The target is an AraC family ligand binding domain-containing protein from Bacillota. Its binding site is a mostly helical surface of aromatic, aliphatic and polar side chains, bordered by loops.

Target sequence: MEDAYVLQLRNRNFSDFYLCFCGYAKCEPLHNFGPAVRPNYLIHLILEGKGKYIVDNNRYELEAGQGFLIEPEIQTFYEADKENPWTYLWIGFAGTRAKEYLEEIGLGNGRKTFCCSHLPELKLMLVNILKRNTYSLENEFLRQSFLYSLVP

The binder is a 121-residue nanobody that starts as: QVQLVESGGGLVQAGGSLRLSCAASGYTFSIYFVGWFRQAPGKEREGVAAMSTSNGLTLYADSVKGRFTISRDKGKNTVYLQMDSLKPEDTATYYCAADYLDSSGEFRVQWGQGTQVTVSS

Predicted starting complex, target first:
């Protein structure tokens, strides 16, 4: 169980690189997801606490300031720590250039975890985006701006 | 406060080129993303191209890929849309837009007033 804020999106004006959904959650101890596969990319950014991430028979123990990548059609599992469960945000995205952009920042093809130095700024942008749950050109533009801010 | 002024529109023959400019003034250092939109008569406004100001990554609508190029002059607060191989269906009013962080900590979008592009067959 998690205490969460979630934005789900429909319809995309651009095929290159677009936001599918995003959210923010403070997880309960041992909150987990998977094993599962997804049709989209998904990045989790850890704001507080810790947990574990399992992909390709590798186990990663992660904490605040780090993030992890879930790639399409690859089975993954993740779980919040029992004593210090993580609070994270997540960004689901897709597009024909998504893989290329991830590779430009050194993610994918074996690298599944990373450190994020601009996490407070990204949190601010996400909170703003979560407030805006209706369709408008302004909201879509802001969502694209947020997504492109993931690439330093 | 951010102000955006477009220029460079006009009448051009199919297959021709135009370059649109978007000049930004005011508190431009808080701009994160700049884009071009267009609206043809009887149609909804749609995104054409956009660029992140921090990393320069670009975004294009499928209908303009390979024909339009968004770019930025770092020495000026000006963003350009180079439009090549123009088609009659590119006829529209073109608008510049930018997001910015206002003094209350909210992200906002500022729009320009638009410039007309007409492509004759």
């Amino acid at each position: 169980m998690e205490d969460a804020y979630v934005l789900q999106l429909r319809n995309r004006n651009f095929s290159d690189f677009y936001l599918c959904f995003c959210g923010y959650a403070k997880c309960e101890p041992l909150h987990n997801f998977g094993p599962a596969v997804r049709p989209n990319y998904l990045i989790h950014l850890i704001l507080e606490g810790k947990g574990k991430y399992i992909v390709d028979n590798n186990r990663y123990e992660l904490e605040a300031g780090q993030g992890f990548l879930i790639e399409p059609e690859i089975q993954t599992f993740y779980e919040a720590d029992k004593e210090n469960p993580w609070t994270y945000l997540w960004i689901g995205f897709a597009g024909t250039r998504a893989k290329e952009y991830l590779e430009e920042i050194g993610l994918g093809n074996g690298r599944k975890t990373f450190c994020c130095s601009h996490l407070p700024e990204l949190k601010l942008m996400l909170v703003n985006i979560l407030k805006r749950n209706t369709y408008s050109l302004e909201n879509e533009f802001l969502r694209q701006s947020f997504l492109y801010s993931l690439v330093p | 406060q951010v102000q955006l002024v477009e220029s460079g529109g006009g009448l051009v023959q199919a297959g021709g080129s135009l370059r649109l400019s978007c000049a930004a003034s005011g508190y431009t250092f808080s701009i994160y993303f700049v884009g071009w939109f267009r609206q043809a008569p009887g149609k909804e406004r749609e995104g054409v191209a956009a660029m992140s100001t921090s990393n320069g990554l670009t975004l294009y609508a499928d209908s303009v890929k390979g024909r339009f190029t968004i770019s930025r002059d770092k020495g000026k607060n000006t963003v350009y849309l180079q439009m090549d191989s123009l088609k009659p269906e590119d006829t529209a009013t073109y608008y510049c837009a930018a997001d910015y962080l206002d003094s209350s900590g909210e992200f906002r979008v500022q729009w320009g007033q638009g410039t007309q592009v007409t492509v004759s067959s």

All structures and outcomes here are computed predictions, and none has been checked by experiment. Numbering runs sequentially along each chain and follows no antibody scheme. Every change is to a binder residue, and each design is built on and compared with the baseline, the best design so far.

Is the binder predicted to do better or worse with F33→N + D99→L + R108→K? In CDR1, F33 lies against target F141, Q144, S145 and Y148. In CDR3, D99 touches target F141 and L142 and hydrogen-bonds to S145, while R108 grazes L142.

Worse; predicted binding drops. N33 loses target Q144, L99 loses the hydrogen bond, and K108 has no lasting contact. This design alone cannot show which loss matters.

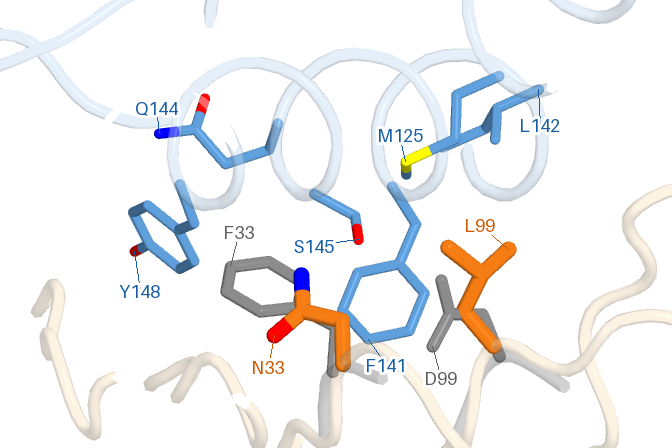
F33→N and D99→L beside target F141, L142, S145 and Y148, with old side chains gray, new ones orange and target residues blue. The close-ups each come from a single predicted structure, whose polar contacts are dashed; a bond that most other predictions lack is treated as absent in the text.

What is the effect of L59→F + F107→Y + V109→S? L59 in CDR2 meets target F14, Q144 and Y148. In CDR3, F107 covers target L124, M125 and N128, and V109 meets target E138, F141 and L142.

Strongly negative, by prediction. No reliable bound arrangement emerges, so contacts cannot explain the drop.

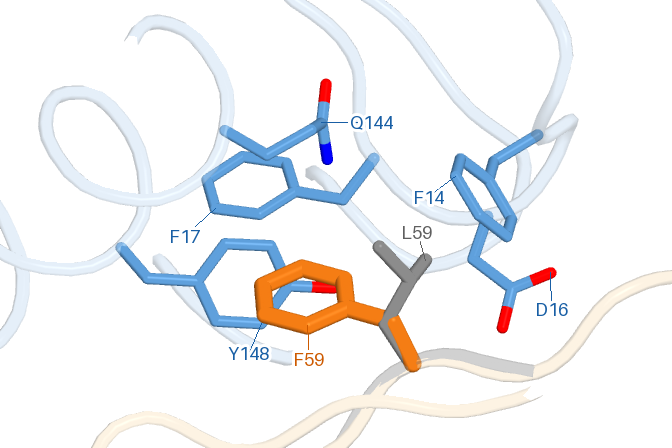
L59→F laid onto the earlier design's pose, near target F14, Q144 and Y148.

Would you keep or drop F33→I + L57→I + D99→V? F33 and D99 share target F141 and S145, while L57 in CDR2 rests on target Y101, Y148 and V151.

Drop it; modelled binding suffers badly. I57 keeps the same partners, but I33 loses target Q144 and V99 touches S145 without a hydrogen bond. Three side chains that branch close to the backbone may fit awkwardly here.

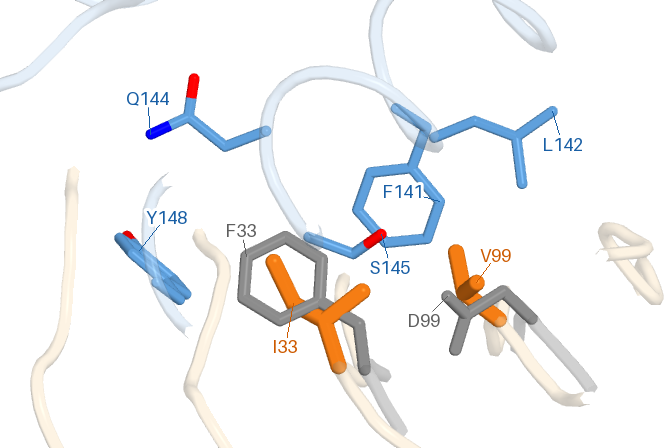
F33→I and D99→V with target F141, L142, S145 and Y148.

What happens with D99→G, which removes the side chain touching target F141, L142 and S145?

Predicted binding gets weaker. Glycine only brushes target F141, and binder L57 shifts off target Y101 and V151. Position 99 probably needs a side chain to fill this space.

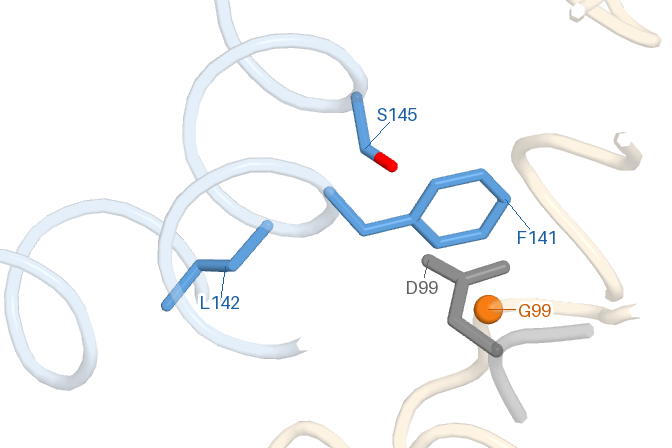
D99→G beside target F141, L142 and S145.

Is predicted binding lower or higher after F33→Y + G35→T + L57→V? F33 and L57 both lean on target Y148, and G35 in CDR1 scarcely reaches target F141.

Much lower, in the prediction. The binder cannot be placed with confidence. Added bulk near target F141 could be responsible, but no contacts are available to confirm it.

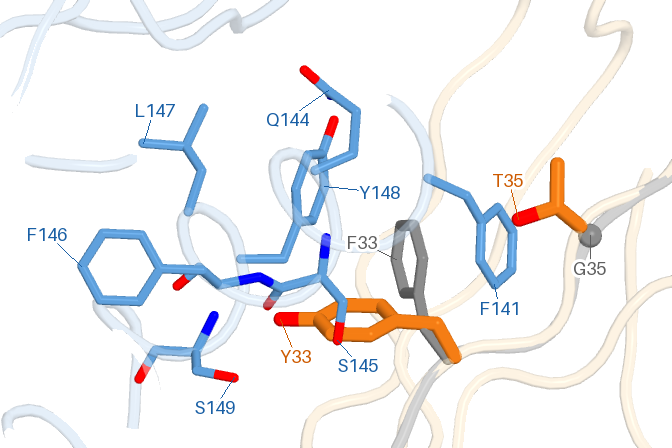
F33→Y and G35→T laid onto the earlier design's pose, near target F141, Q144, S145 and Y148.

Is A97→Y + D99→K + E106→S predicted to bind better or worse than the baseline? All lie in CDR3, where A97 grazes target F141, D99 bonds to target S145, and E106 lightly touches target N128.

Far worse; computed binding falls steeply, leaving no dependable model of the complex. A large ring and a long, charged chain may be hard to accommodate beside target F141.

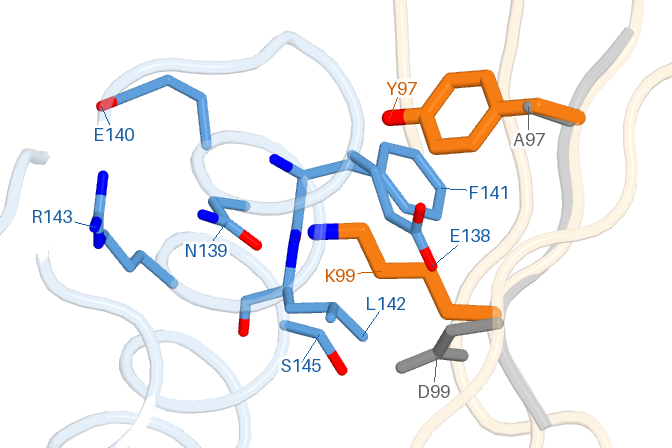
D99→K and A97→Y laid onto the earlier design's pose, near target E138, F141, L142 and S145.

What effect does Y32→L + A97→F + E106→G have? The old contacts are all faint: Y32 in CDR1 with target E121 and S145, A97 with target F141, and E106 with target N128.

A large negative one on predicted binding. L32 reaches target M125 and F97 settles against target F141, while binder F33 loses both F141 and Q144. The new ring may displace existing packing.

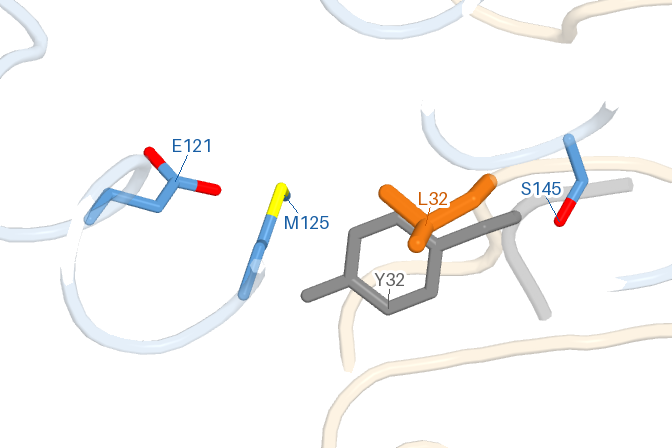
Y32→L with target E121, M125 and S145.

Would you keep or drop D99→L alone? The aspartate sits against target F141 and L142 and hydrogen-bonds to S145.

Keep it; predicted binding improves, and this becomes the baseline. Leucine gives up the hydrogen bond but retains both hydrophobic partners. Binder A97 now meets target F141, and binder E106 gains a salt bridge to target R132. Burying a charge here probably costs more than one hydrogen bond repays. The result also implicates F33→N, R108→K or both in the first design's decline.

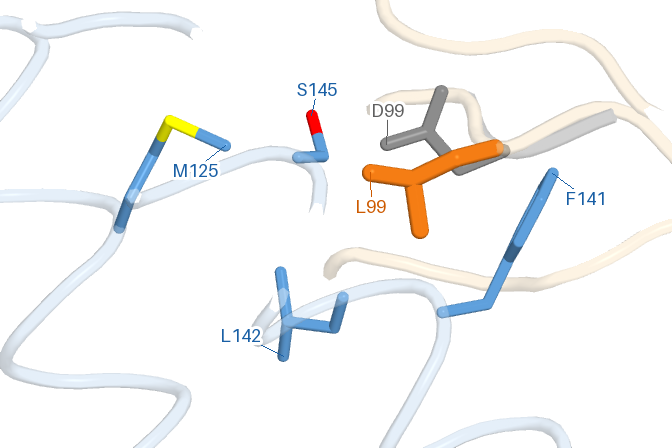
D99→L among target M125, F141, L142 and S145.

What happens if we go with L57→Q, replacing the leucine that rests on target Y101, Y148 and V151?

Binding is expected to weaken. Glutamine only skims the two tyrosines and loses the valine, suggesting that this patch prefers a nonpolar side chain to a flexible amide.

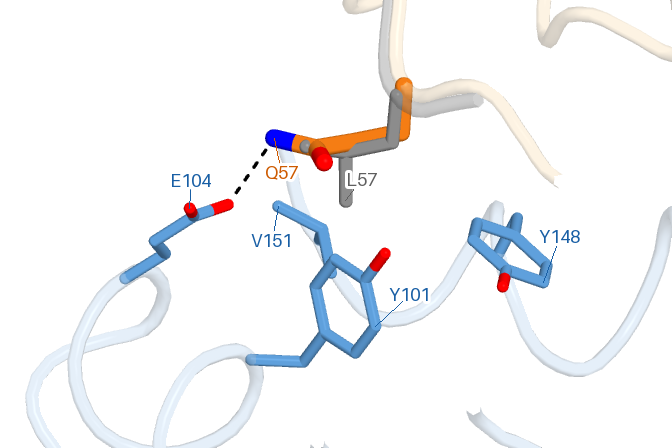
L57→Q near target Y101, E104, Y148 and V151.

Is modelled binding lower or higher with F33→Y + V34→I + L57→V? F33 and L57 both contact target Y148, while V34 in CDR1 hardly touches target F141.

Far lower, as computed, with no trustworthy placement of the binder. Both designs containing F33→Y + L57→V end this way, which casts suspicion on the pair without separating its members.

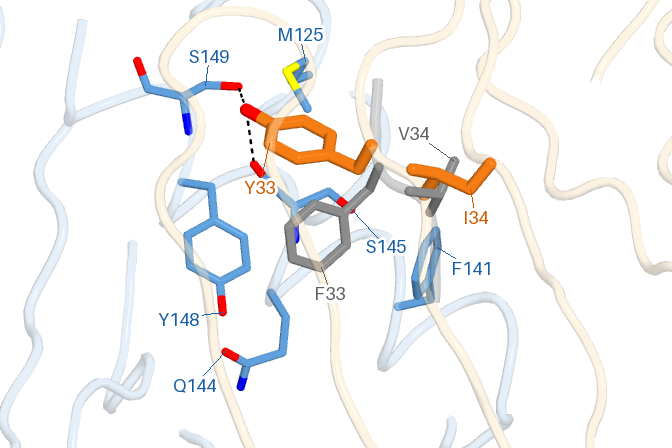
F33→Y and V34→I near target F141, Q144, S145 and Y148.

Is A50→Y + A97→V + F107→Y expected to bind better or worse? A50 in CDR2 grazes target F141, and A97 rests on it. F107 covers target L124, M125, N128 and L142, with backbone hydrogen bonds to N128 and R132.

Neither; predicted binding is about the same, and the baseline stays. Y50 reaches target F14, F141 and Q144, V97 keeps its partner, and Y107 keeps its packing but loses the bond to target N128. Gains and losses may cancel.

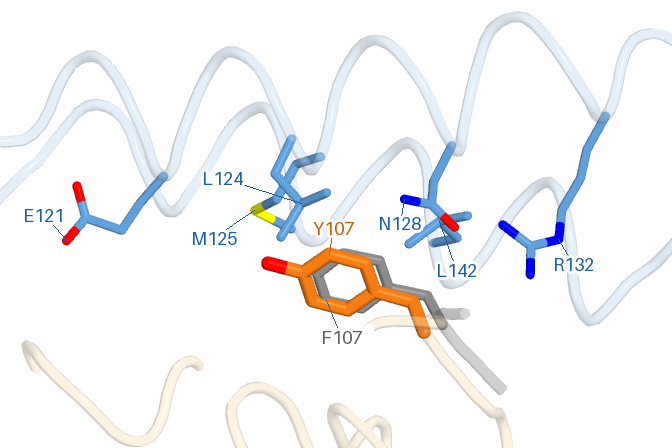
F107→Y with target L124, M125, N128, R132 and L142.

What is the effect of Y32→K + L59→Y + E106→D? In this baseline, Y32 lies against target E121, L59 meets target F14 and Y148, and E106 forms salt bridges with target K131 and R132.

Positive for modelled binding, so all three carry forward. K32 forms a salt bridge with target E121. Y59 keeps the leucine's partners, adds target Q144 and hydrogen-bonds to S145, while D106 retains only the bridge to target K131. The new charge pair and the tyrosine's reach are both plausible contributors, though neither is tested alone.

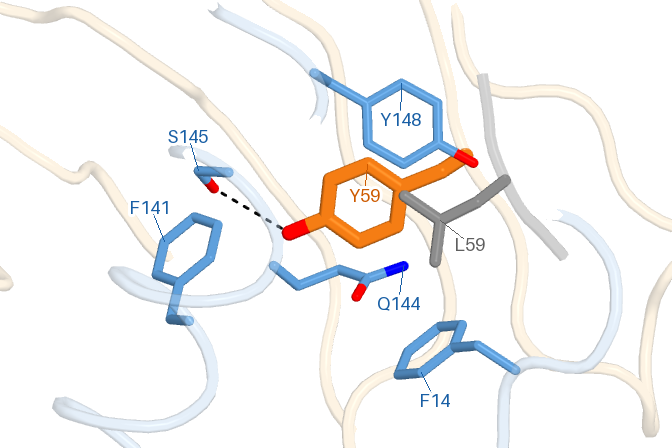
L59→Y among target F14, Q144, S145 and Y148.

Would you keep or drop F33→L + L99→G + V109→L? All three old residues touch target F141. F33 also meets target S145 and Y148, L99 target L142, and V109 target E138.

Drop it; predicted binding suffers greatly. L33 and L109 each gain a partner, but G99 makes only glancing contact and binder D62 loses its hold on target N13 and F14. A gap at 99 would agree with the earlier glycine result, although the other changes may contribute.

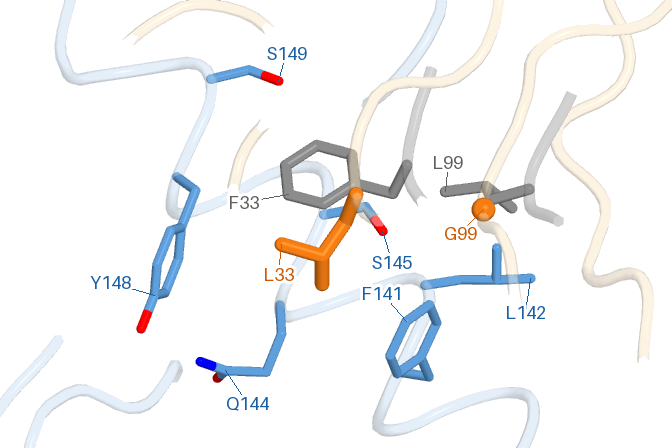
F33→L and L99→G beside target F141, L142, S145 and Y148.

What happens with F33→Q + Y59→I + L99→E? F33 and L99 flank target F141, while Y59 spans target F14, Q144 and Y148 and bonds to S145.

Computed binding gets much weaker. Q33 hydrogen-bonds to the backbone of target F141, and E99 to target S145. I59 loses its bond and spreads toward target D16 and F17, while binder D62 loses contacts along that loop. The new bonds probably fail to repay the burial of polar groups.

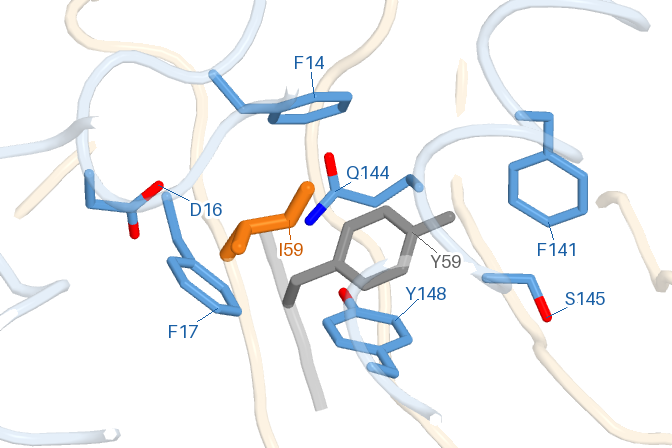
Y59→I with target F14, D16, F17, Q144 and Y148.

Is computed binding lower or higher after G105→D? This CDR3 glycine hydrogen-bonds through its backbone to target N128.

Neither; the prediction is essentially the same, and the change is not adopted. Aspartate preserves the bond and adds contact with target L124, while binder W111 loses its packing against target E138. A backbone interaction may care little about the added side chain.

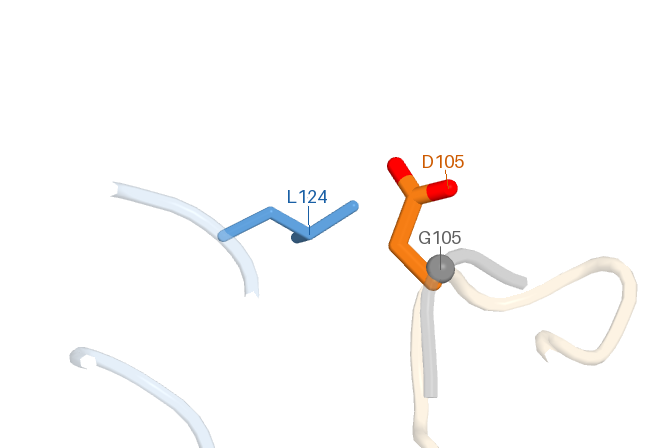
G105→D next to target L124.

Is F33→A + S52→I + G105→D predicted to bind better or worse? F33 lies on target F141, S145 and Y148, S52 in CDR2 has no consistent contact, and G105 bonds to target N128.

Better; predicted binding improves, and all three enter the baseline. A33 keeps only target F141, while I52 takes over S145 and Y148. D105 again touches target L124 and bonds to N128. Since G105→D is neutral alone, the gain likely involves the other changes, with the small alanine perhaps making room for isoleucine.

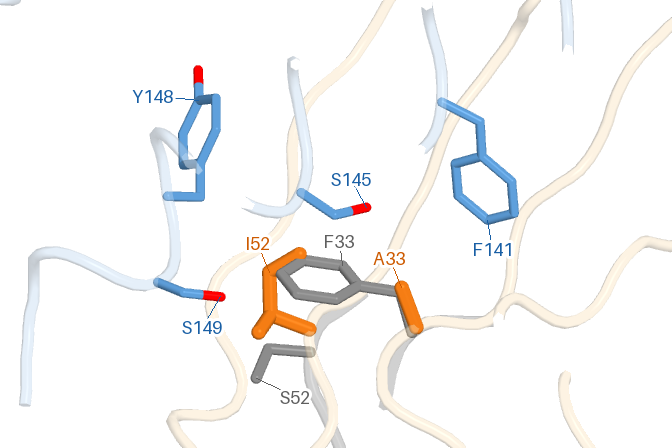
F33→A and S52→I beside target F141, S145 and Y148.

What effect does A33→H + Y59→P + A97→G have? A33 rests on target F141, A97 just brushes it, and Y59 spans target F14, Q144 and Y148.

A strongly negative one, as modelled. H33 adds target S145 and G97 remains marginal, but P59 keeps only target Y148. Proline removes the aromatic surface and may distort the backbone, while histidine may crowd binder I52.

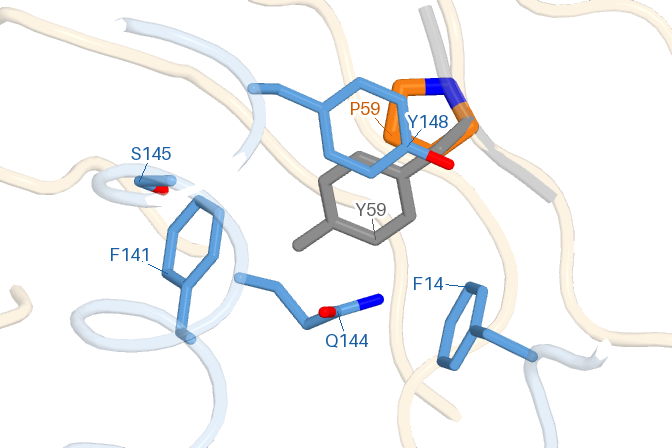
Y59→P near target F14, Q144 and Y148.

Would you keep or drop A33→F + Y59→L + D105→E? A33 touches target F141, Y59 meets target F14, Q144 and Y148, and D105 engages target L124 and N128.

Drop it; expected binding suffers heavily. The restored F33 meets target L142 and S145 instead of F141, L59 loses target F14, and E105 barely reaches either partner. The ring at 33 may no longer fit as it did before I52 was present, though no change is isolated here.

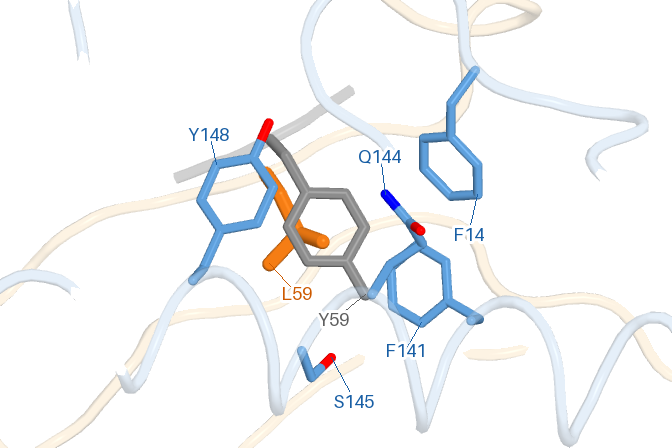
Y59→L among target F14, F141, Q144, S145 and Y148.

The best design overall carries Y32→K + F33→A + S52→I + L59→Y + D99→L + G105→D + E106→D. It is predicted to bind far better than the start, with a confidently modelled interface.

Final sequence: QVQLVESGGGLVQAGGSLRLSCAASGYTFSIKAVGWFRQAPGKEREGVAAMITSNGLTYYADSVKGRFTISRDKGKNTVYLQMDSLKPEDTATYYCAALYLDSSDDFRVQWGQGTQVTVSS

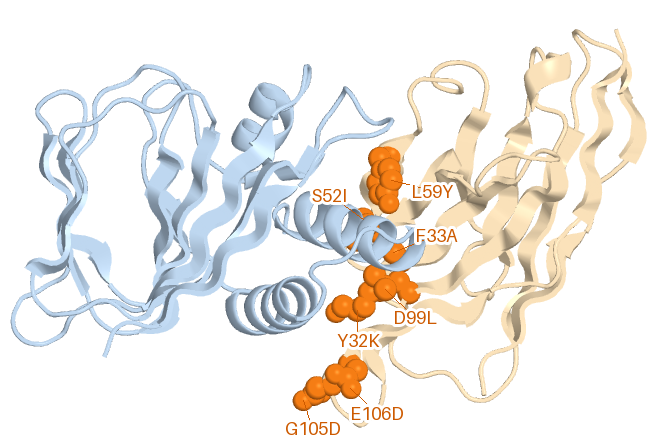
The whole final complex, with the target pale blue, the binder pale orange and side chains that differ from the start as orange spheres.

The predictions favor well-fitted nonpolar cover for the target helix bearing F141, L142 and Y148. The clearest evidence comes from single changes in the binder: leucine beats aspartate and glycine at 99, and beats glutamine at 57. Support for A33 paired with I52, and for Y59 spanning target F14 and Y148, comes only from combined changes. Binder F107 and V109 extend the packing, and framework F37, R45 and W111 gather around target L137.

Around this core, the favored design matches charges, pairing binder D106 with target K131, binder K65 with target D16, and binder E44 with target R12. Binder N55 and D62 hydrogen-bond to the target's loops. The bridge from binder K32 is not among the final contacts, so its role is less certain.

The predictions argue against glycine or a buried charge at binder position 99 and an amide at 57. More tentatively, they disfavor aromatic rings at 97, proline at 59, and a large residue at 33 once I52 is in place. Added contacts or hydrogen bonds do not by themselves ensure better predicted binding.